# Antibody swaps against a Clostridium bAvd-like protein

The target is the bAvd-like domain-containing protein from Clostridium sp. CAG:245_30_32.

Target sequence: MPRTEKFNIGNEFKSVMYKTLENILYINKVEISKRMYYLNLIDALLSTQRVMLRLMVKNRWIDEKKFRVSMEMLYEIGKILGGLIKQYAKNNKK

Starting antibody Fv, numbered sequentially along each chain: VH: EVQLVQSGAEVKKPGESLKISCKGSGYTFTDYYIHWVRQAPGQRLEWMGSIYPPRGTPAYNQKFKDRFVFSLDTSVSTAYLQISSLKAEDTAVYYCARDEFESMAYWGQGTTVTVSS VL: DIQMTQSPSSVSASVGDRVTITCSASQGFDEIFNWYQQKPGKAPKLLIYHDDDLQSGVPSRFSGSGSGTDFTLTISSLQPEDFATYYCQYGFGYDITFGGGTKLEIK

Modelled complex:
């Protein structure tokens, strides 16, 4: 049961990570009016990954160092994304 | 045992500068964020920002991105907070804290800064 | 910036009482709160991290609970050494905010 949950959350984390990358690659390929949708989706996917990392470290499936390095990367992406969301919010108001 | 030891109290005049040190021991200094937190007399805690030694680039709370500079000297396991052009409202206790599991689990003893004419 | 509303701002209670302190964030985020105790002239001390995890060395009379944007610190049986100011703190990373604090006075 704990091993089954470790395997399941690990696979889900990878899936969310790949979906996050996919949406980042799409941002510059879509119309400017649709970029805010993808930015918000990426933001939600980052939040999902942070929650998954917290579950993994709480269950000791990853150590503190792996958790800290991974979380720092997600925080830096989120910081950049937040700036972009603020910038593009005006562009989507017609 | 993880310890953070800060430099001693400072009494300054407006317009001067100061540099507070925070020396970490009992752990691998380059593995952990250092946060800076301010507390004015009778006021709540304020997060000023953080610095992560492997990147070396600080992240600041927007309120503190002017006149406040975080830096490191990893050779002596020390983080620094530099405040320039001091104002009376900079009077506060300044804490450094080490991150652990998204929390500030270890704190320095605080450095009291008094800015008065 | 995320605003934190912490209540009450002060409370007087007797030894043995159950005390509850609440904290609310102005916006929905990852659901993580930390709680700190600060005694006069001392650095804050971490009590609860990640909403409900008890820091090592903290007595079990302290507990955290909540979900969404609303979180609670509970002291189940107040002791004389629990006289202090308590702060909630949201998150880690690029947007960290402390609550306004709750001063707990022992009658």
């Amino acid at each position: 049961m704990p091993r089954t949950e470790k395997f399941n959350i690990g696979n889900e984390f990878k899936s969310v990570m790949y979906k996050t990358l996919e949406n980042i690659l799409y941002i510059n390929k879509v119309e400017i009016s649709k970029r805010m949708y993808y930015l918000n989706l990426i933001d939600a996917l980052l939040s999902t990954q942070r929650v998954m990392l917290r579950l993994m470290v709480k269950n000791r499936w990853i150590d503190e160092k792996k958790f800290r390095v991974s979380m720092e990367m997600l925080y830096e992406i989120g910081k950049i994304l937040g700036g972009l969301i603020k910038q593009y919010a005006k562009n989507n108001k017609k | 045992e993880v310890q953070l030891v800060q430099s001693g109290a400072e009494v300054k005049k407006p317009g001067e500068s100061l540099k507070i040190s925070c020396k970490g021991s009992g752990y691998t200094f380059t593995d952990y964020y250092i946060h800076w937190v301010r507390q004015a007399p009778g006021q709540r805690l304020e997060w000023m920002g953080s610095i992560y030694p492997p990147r070396g680039t600080p992240a600041y709370n927007q309120k503190f991105k002017d006149r406040f500079v975080f830096s490191l000297d990893t050779s002596v396991s020390t983080a620094y907070l530099q405040i320039s052009s001091l104002k009376a409202e900079d009077t506060a206790v300044y804490y450094c804290a080490r991150d652990e599991f998204e929390s500030m689990a270890y704190w320095g003893q605080g450095t009291t800064v008094t800015v008065s004419s | 910036d995320i605003q934190m509303t912490q209540s009450p701002s002060s409370v007087s209670a007797s030894v043995g009482d159950r005390v509850t302190i609440t904290c609310s964030a102005s916006q929905g985020f990852d659901e993580i709160f930390n709680w700190y105790q600060q005694k006069p002239g001392k650095a804050p001390k971490l009590l609860i991290y990640h909403d409900d995890d008890l820091q090592s060395g903290v007595p079990s009379r302290f507990s955290g609970s909540g979900s969404g944007t609303d979180f609670t610190l509970t002291i189940s049986s107040l002791q004389p050494e629990d006289f202090a100011t308590y702060y909630c703190q949201y998150g880690f990373g690029y947007d960290i905010t402390f609550g306004g604090g709750t001063k707990l006075e022992i009658k």

Every structure and effect on binding described here is computed, not measured.

## The CDR-H1 loop

Problem: Relative to the starting design, would heavy D31V be expected to raise or lower binding?

Solution: Lower it, most likely. Heavy D31 makes a backbone hydrogen bond to target R68, whereas the mutant cannot be placed reliably on the target. Valine keeps the backbone but removes a negative charge near target K65 and R68, which may be the cost. The starting design remains the template, meaning the best design so far.

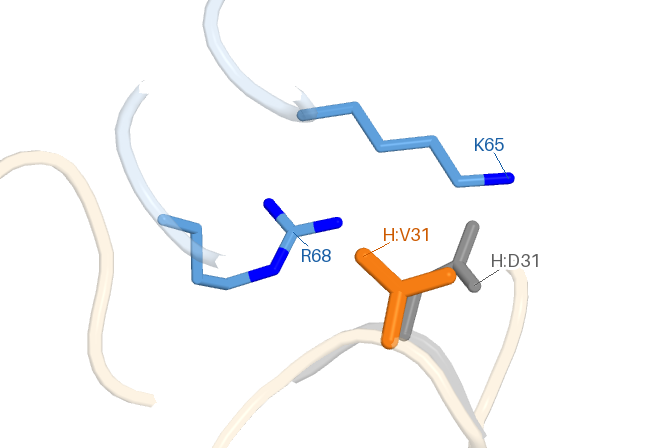
Heavy D31V laid onto the earlier pose, with the old side chain gray, the new one orange, and target K65 and R68 blue. Each close-up shows one of several predicted models, with close polar atoms joined by dashes; a bond that most other predictions lack is treated as absent in the text.

Problem: Explain whether the heavy Y33T mutant gains or loses predicted affinity compared with the template.

Solution: It gains predicted affinity. The tyrosine rests against target E72, while the smaller threonine only grazes target R68 and E72. The antibody shifts: heavy D99 gains a salt bridge to target R68 as heavy D31 and Y32 give up contacts there, and heavy R55 settles against target Y75. Removing bulk plausibly allows a better overall fit. This mutant becomes the template.

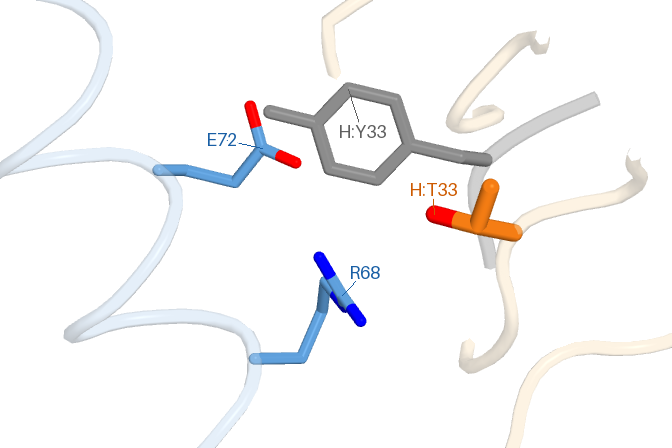
Heavy Y33T beside target R68 and E72.

## Around target K58, E64 and K65

Problem: Should I expect heavy F101Y + light D52N + light D53L to leave binding intact, or change it?

Solution: Expect a change for the worse. In the template, heavy F101 lies against target V57, D63, E64 and F67, and both light-chain aspartates form salt bridges with target K58. The mutant yields no trustworthy bound model. Losing both charges is a reasonable suspect, but the three swaps cannot be separated, and none is kept.

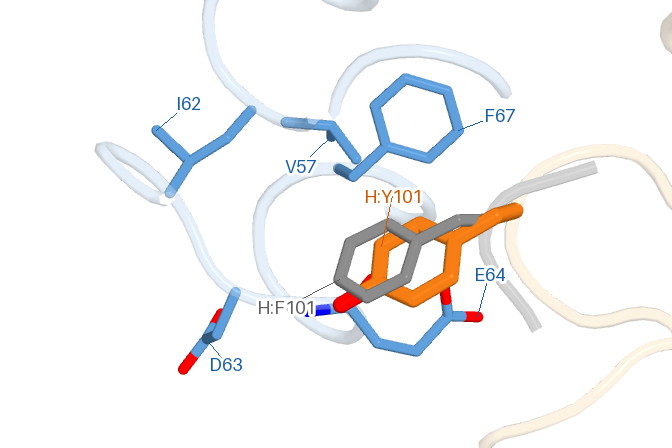
Heavy F101Y among target V57, I62, D63, E64 and F67.

Problem: Would heavy Y32W be expected to raise or lower binding relative to the template?

Solution: Lower it, most likely. Either ring sits against target E64, so the larger one finds no new partner, while heavy R55 loses its contact with target Y75. The local contacts do not clearly explain the decline. Heavy Y32 stays.

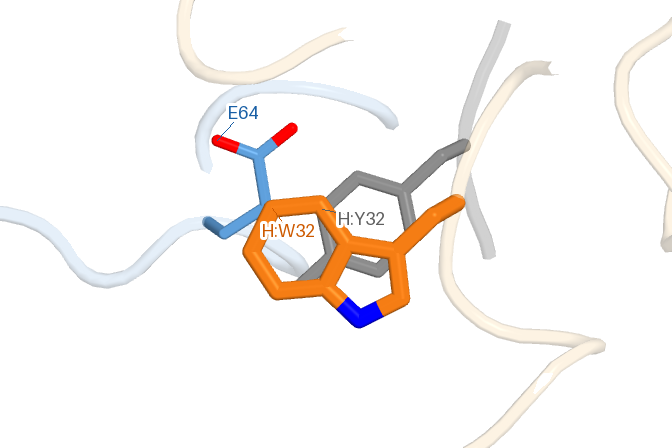
Heavy Y32W next to target E64.

Problem: Does the heavy D31S mutant gain or lose predicted affinity compared with the template?

Solution: It loses a great deal of predicted affinity. Heavy D31 now only brushes target K65 and R68, yet with serine no convincing complex emerges. Since a polar and a nonpolar replacement both fare badly, attraction between the acid and those basic residues probably matters even without close contact. The template is unchanged.

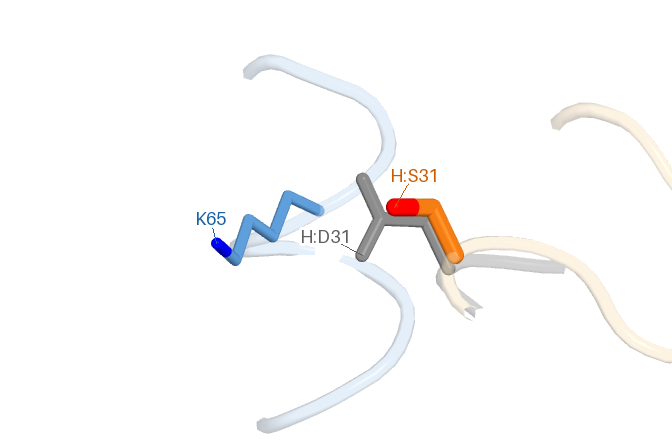
Heavy D31S laid onto the earlier pose, near target K65.

Problem: Should I expect heavy F101S to preserve binding, or change it?

Solution: Binding is expected to stay about the same. Serine gives up the ring's packing, but keeps the backbone hydrogen bond to target E64 and adds another through its hydroxyl. Heavy E102 also trades a salt bridge with target R68 for one with target R54 and a hydrogen bond to target Y75. These polar contacts may offset the lost packing. The swap is not carried forward.

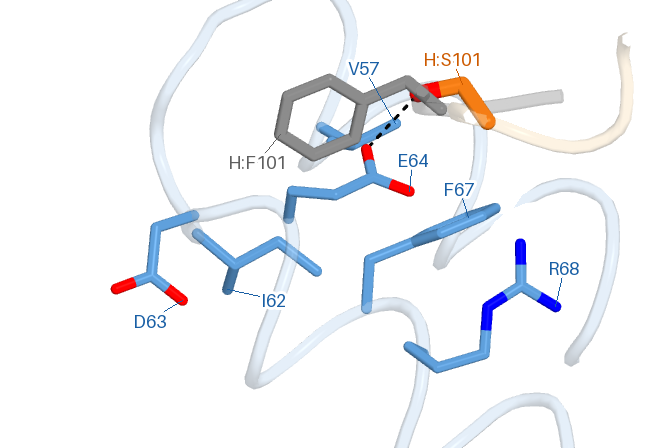
Heavy F101S with target V57, I62, D63, E64, F67 and R68.

## CDR-L1, CDR-H2 and CDR-L3

Problem: Relative to the template, would light F29K be expected to raise or lower binding?

Solution: Neither; it is predicted to leave binding about the same. In this pose, neither phenylalanine nor lysine makes a lasting contact with the target, so the new charge apparently has nothing to act on. The template keeps light F29.

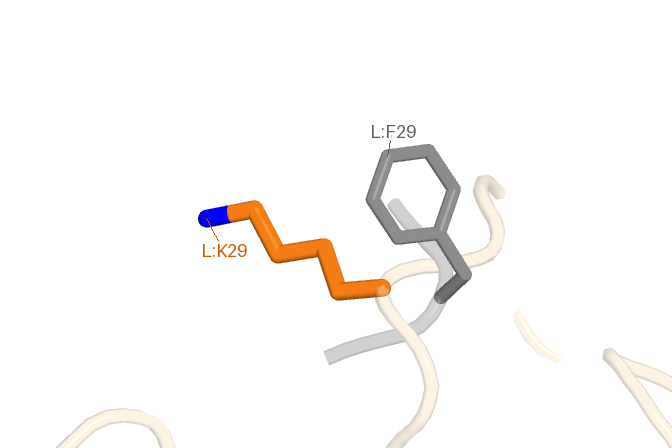
Light F29K, with no target residue near enough to draw.

Problem: Explain whether the heavy R55K mutant gains or loses predicted affinity.

Solution: Neither; predicted affinity is roughly conserved. Arginine pairs with target E72 and leans on target Y75. Lysine pairs with target E76 instead, close to the like charge of target K79. One salt bridge seems to stand in for the other, and heavy R55 stays.

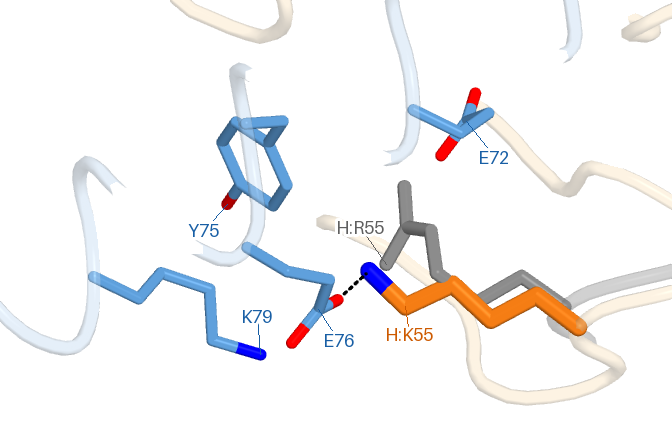
Heavy R55K facing target E72, Y75, E76 and K79.

Problem: Should I expect light F92Y to leave binding intact, or change it?

Solution: Expect it to remain essentially intact. Both rings press against target R50 and M71. The added hydroxyl bonds to the backbone of target R50, and light D30 picks up contact with target V51. A new hydrogen bond may only repay the cost of taking a polar group out of water. The swap is not kept.

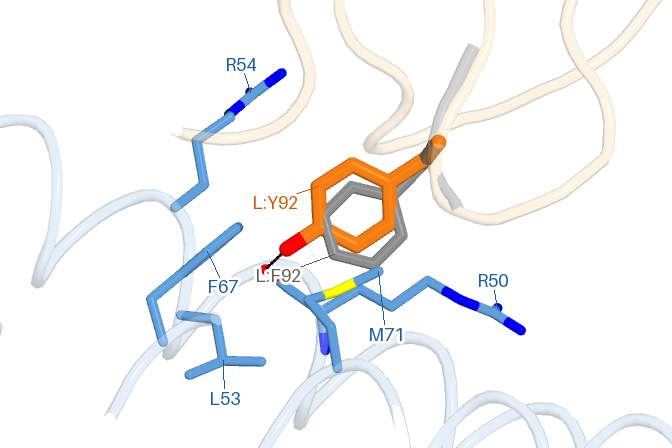
Light F92Y among target R50, L53, R54, F67 and M71.

## CDR-H3 and the surrounding loops

Problem: Would heavy F101D be expected to raise or lower binding relative to the template?

Solution: Lower it sharply, most likely. Phenylalanine contacts a patch that includes target D63 and E64, and the aspartate mutant has no dependable docked arrangement. Because serine is tolerated here, loss of the ring is an unlikely explanation; repulsion between acids fits better. The template stands.

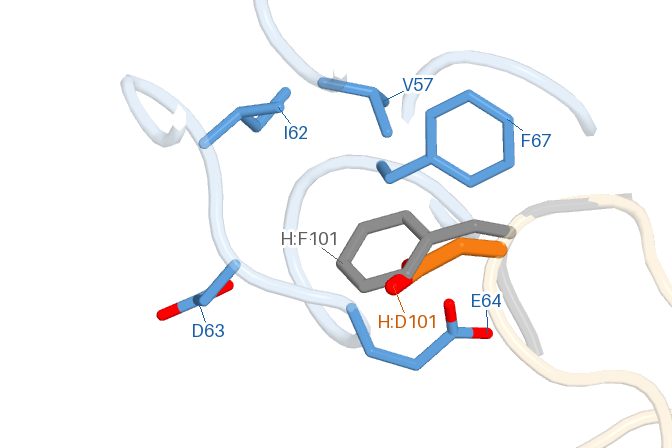
Heavy F101D laid onto the earlier pose, with target V57, I62, D63, E64 and F67.

Problem: Does heavy D31E + heavy F101L + light H50W gain or lose predicted affinity compared with the template?

Solution: It gains predicted affinity. The pose shifts, and the longer acid at heavy 31 forms salt bridges with target K65 and R68, plus a backbone hydrogen bond to the latter. Heavy L101 retains packing against target E64 and F67. Light H50 meets only target V57 and K58, whereas tryptophan also covers target R54 and F67.

Heavy Y32 moves from target E64 to R68, and heavy T33 gains a hydrogen bond to target E72. Better charge pairing and a broader ring may both help, but no single swap can take the credit. All three enter the template.

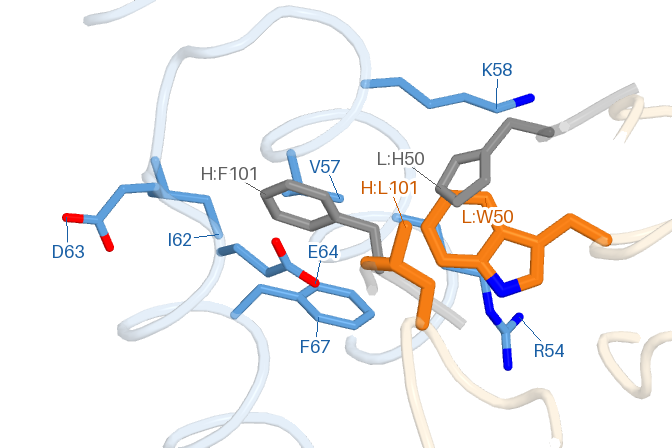
Heavy F101L + light H50W with target R54, V57, K58, I62, D63, E64 and F67.

Problem: On this template, should I expect light F29K to leave binding intact, or change it?

Solution: Expect a change for the better. Light F29 now touches target S47, and lysine in its place forms a salt bridge with target D43, apparently outweighing repulsion from nearby target R50. Light D30 also gains packing against target R54. The same swap is neutral on the earlier template, so the shifted pose has probably brought a partner within reach. This mutant becomes the template.

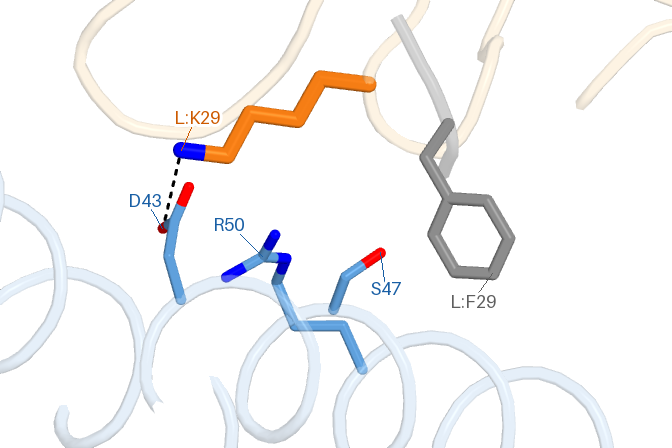
Light F29K near target D43, S47 and R50.

## Around target E72, Y75 and K79

Problem: Relative to the template, would light Y94L be expected to raise or lower binding?

Solution: Lower it greatly, most likely. Tyrosine spans target Y75 and K79, but leucine reaches only the first. The salt bridge from light D30 to target R50 also goes, as does the packing of heavy E102 against target Y75. The ring may therefore support contacts beyond its own. Light Y94 stays.

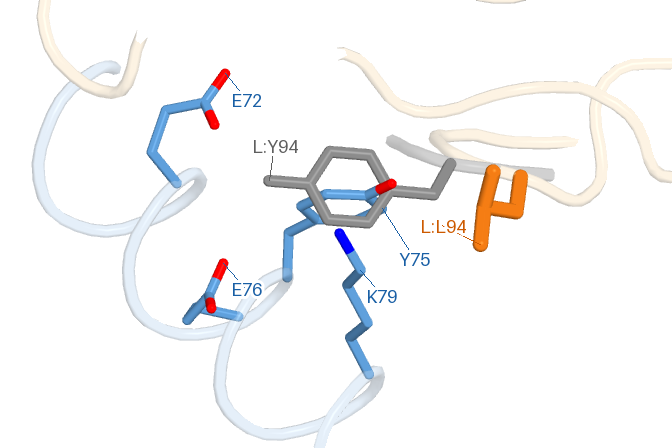
Light Y94L beside target E72, Y75, E76 and K79.

Problem: Explain whether the heavy T33V mutant gains or loses predicted affinity.

Solution: It loses predicted affinity. Valine is about the size of threonine and still touches target E72, but lacks the hydroxyl that hydrogen-bonds to it. Together with the tyrosine comparison, this suggests that the site suits a small, polar side chain. Heavy T33 is retained.

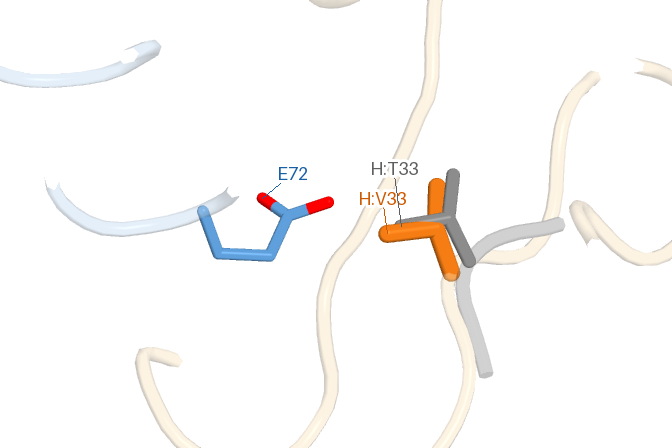
Heavy T33V next to target E72.

Problem: Should I expect heavy E102L to leave binding intact, or change it?

Solution: Expect a large change for the worse. Glutamate forms a salt bridge with target R54, hydrogen-bonds to target Y75, and nestles against target F67 and Y75. With leucine, the binding mode is uncertain. Leucine could suit the aromatic neighbours but can make neither polar interaction, which probably explains the loss. The swap is dropped.

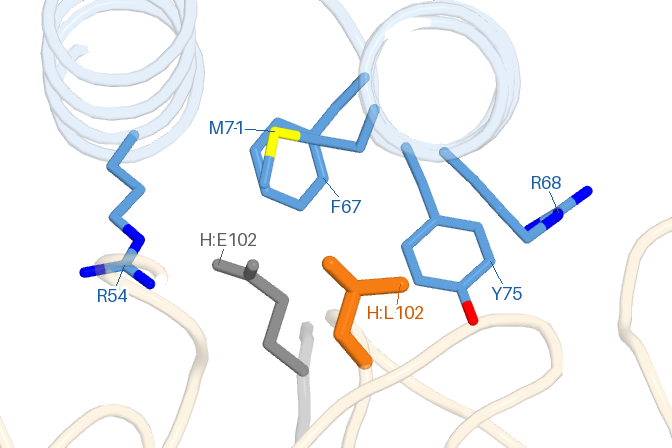
Heavy E102L among target R54, F67, R68, M71 and Y75.

## The whole interface

The best design carries heavy D31E + heavy Y33T + heavy F101L + light F29K + light H50W. Its predicted binding is far better than that of the starting design, and its interface is modelled with moderate confidence.

Final sequence: VH: EVQLVQSGAEVKKPGESLKISCKGSGYTFTEYTIHWVRQAPGQRLEWMGSIYPPRGTPAYNQKFKDRFVFSLDTSVSTAYLQISSLKAEDTAVYYCARDELESMAYWGQGTTVTVSS VL: DIQMTQSPSSVSASVGDRVTITCSASQGKDEIFNWYQQKPGKAPKLLIYWDDDLQSGVPSRFSGSGSGTDFTLTISSLQPEDFATYYCQYGFGYDITFGGGTKLEIK

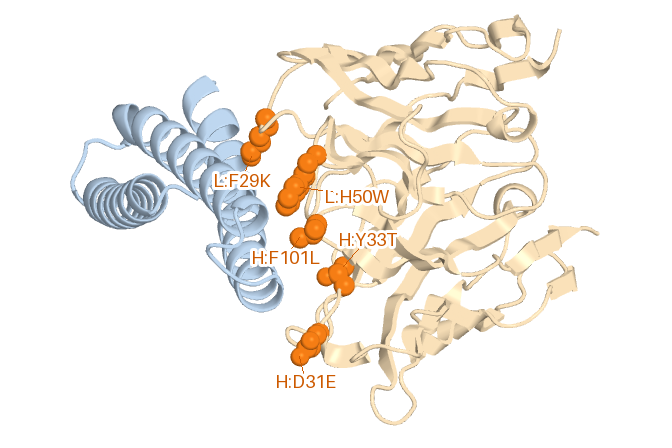
The final complex, with the target pale blue, the antibody pale orange, and side chains that differ from the start as orange spheres.

The predictions favor matching the charges along the target's helices. Acids suit heavy 31 (facing target K65 and R68) and heavy 102 (target R54). They also pair well at light 30 (target R50 and R54) and light 53 (target K58), though neither position is tested alone. Positive charge suits heavy 55 (target E72 and E76), and light 29 when the pose lets it reach target D43.

Among these charges, the models prefer a small hydrogen-bond donor at heavy 33 and tyrosine at heavy 32 and light 94. Tryptophan at light 50 and leucine at heavy 101 are supported only in combination with heavy E31, while light 92 accepts phenylalanine or tyrosine. The predictions argue most strongly against removing the acid at heavy 31 or 102, replacing the light 94 ring with leucine, and placing an acid at heavy 101 beside target D63 and E64.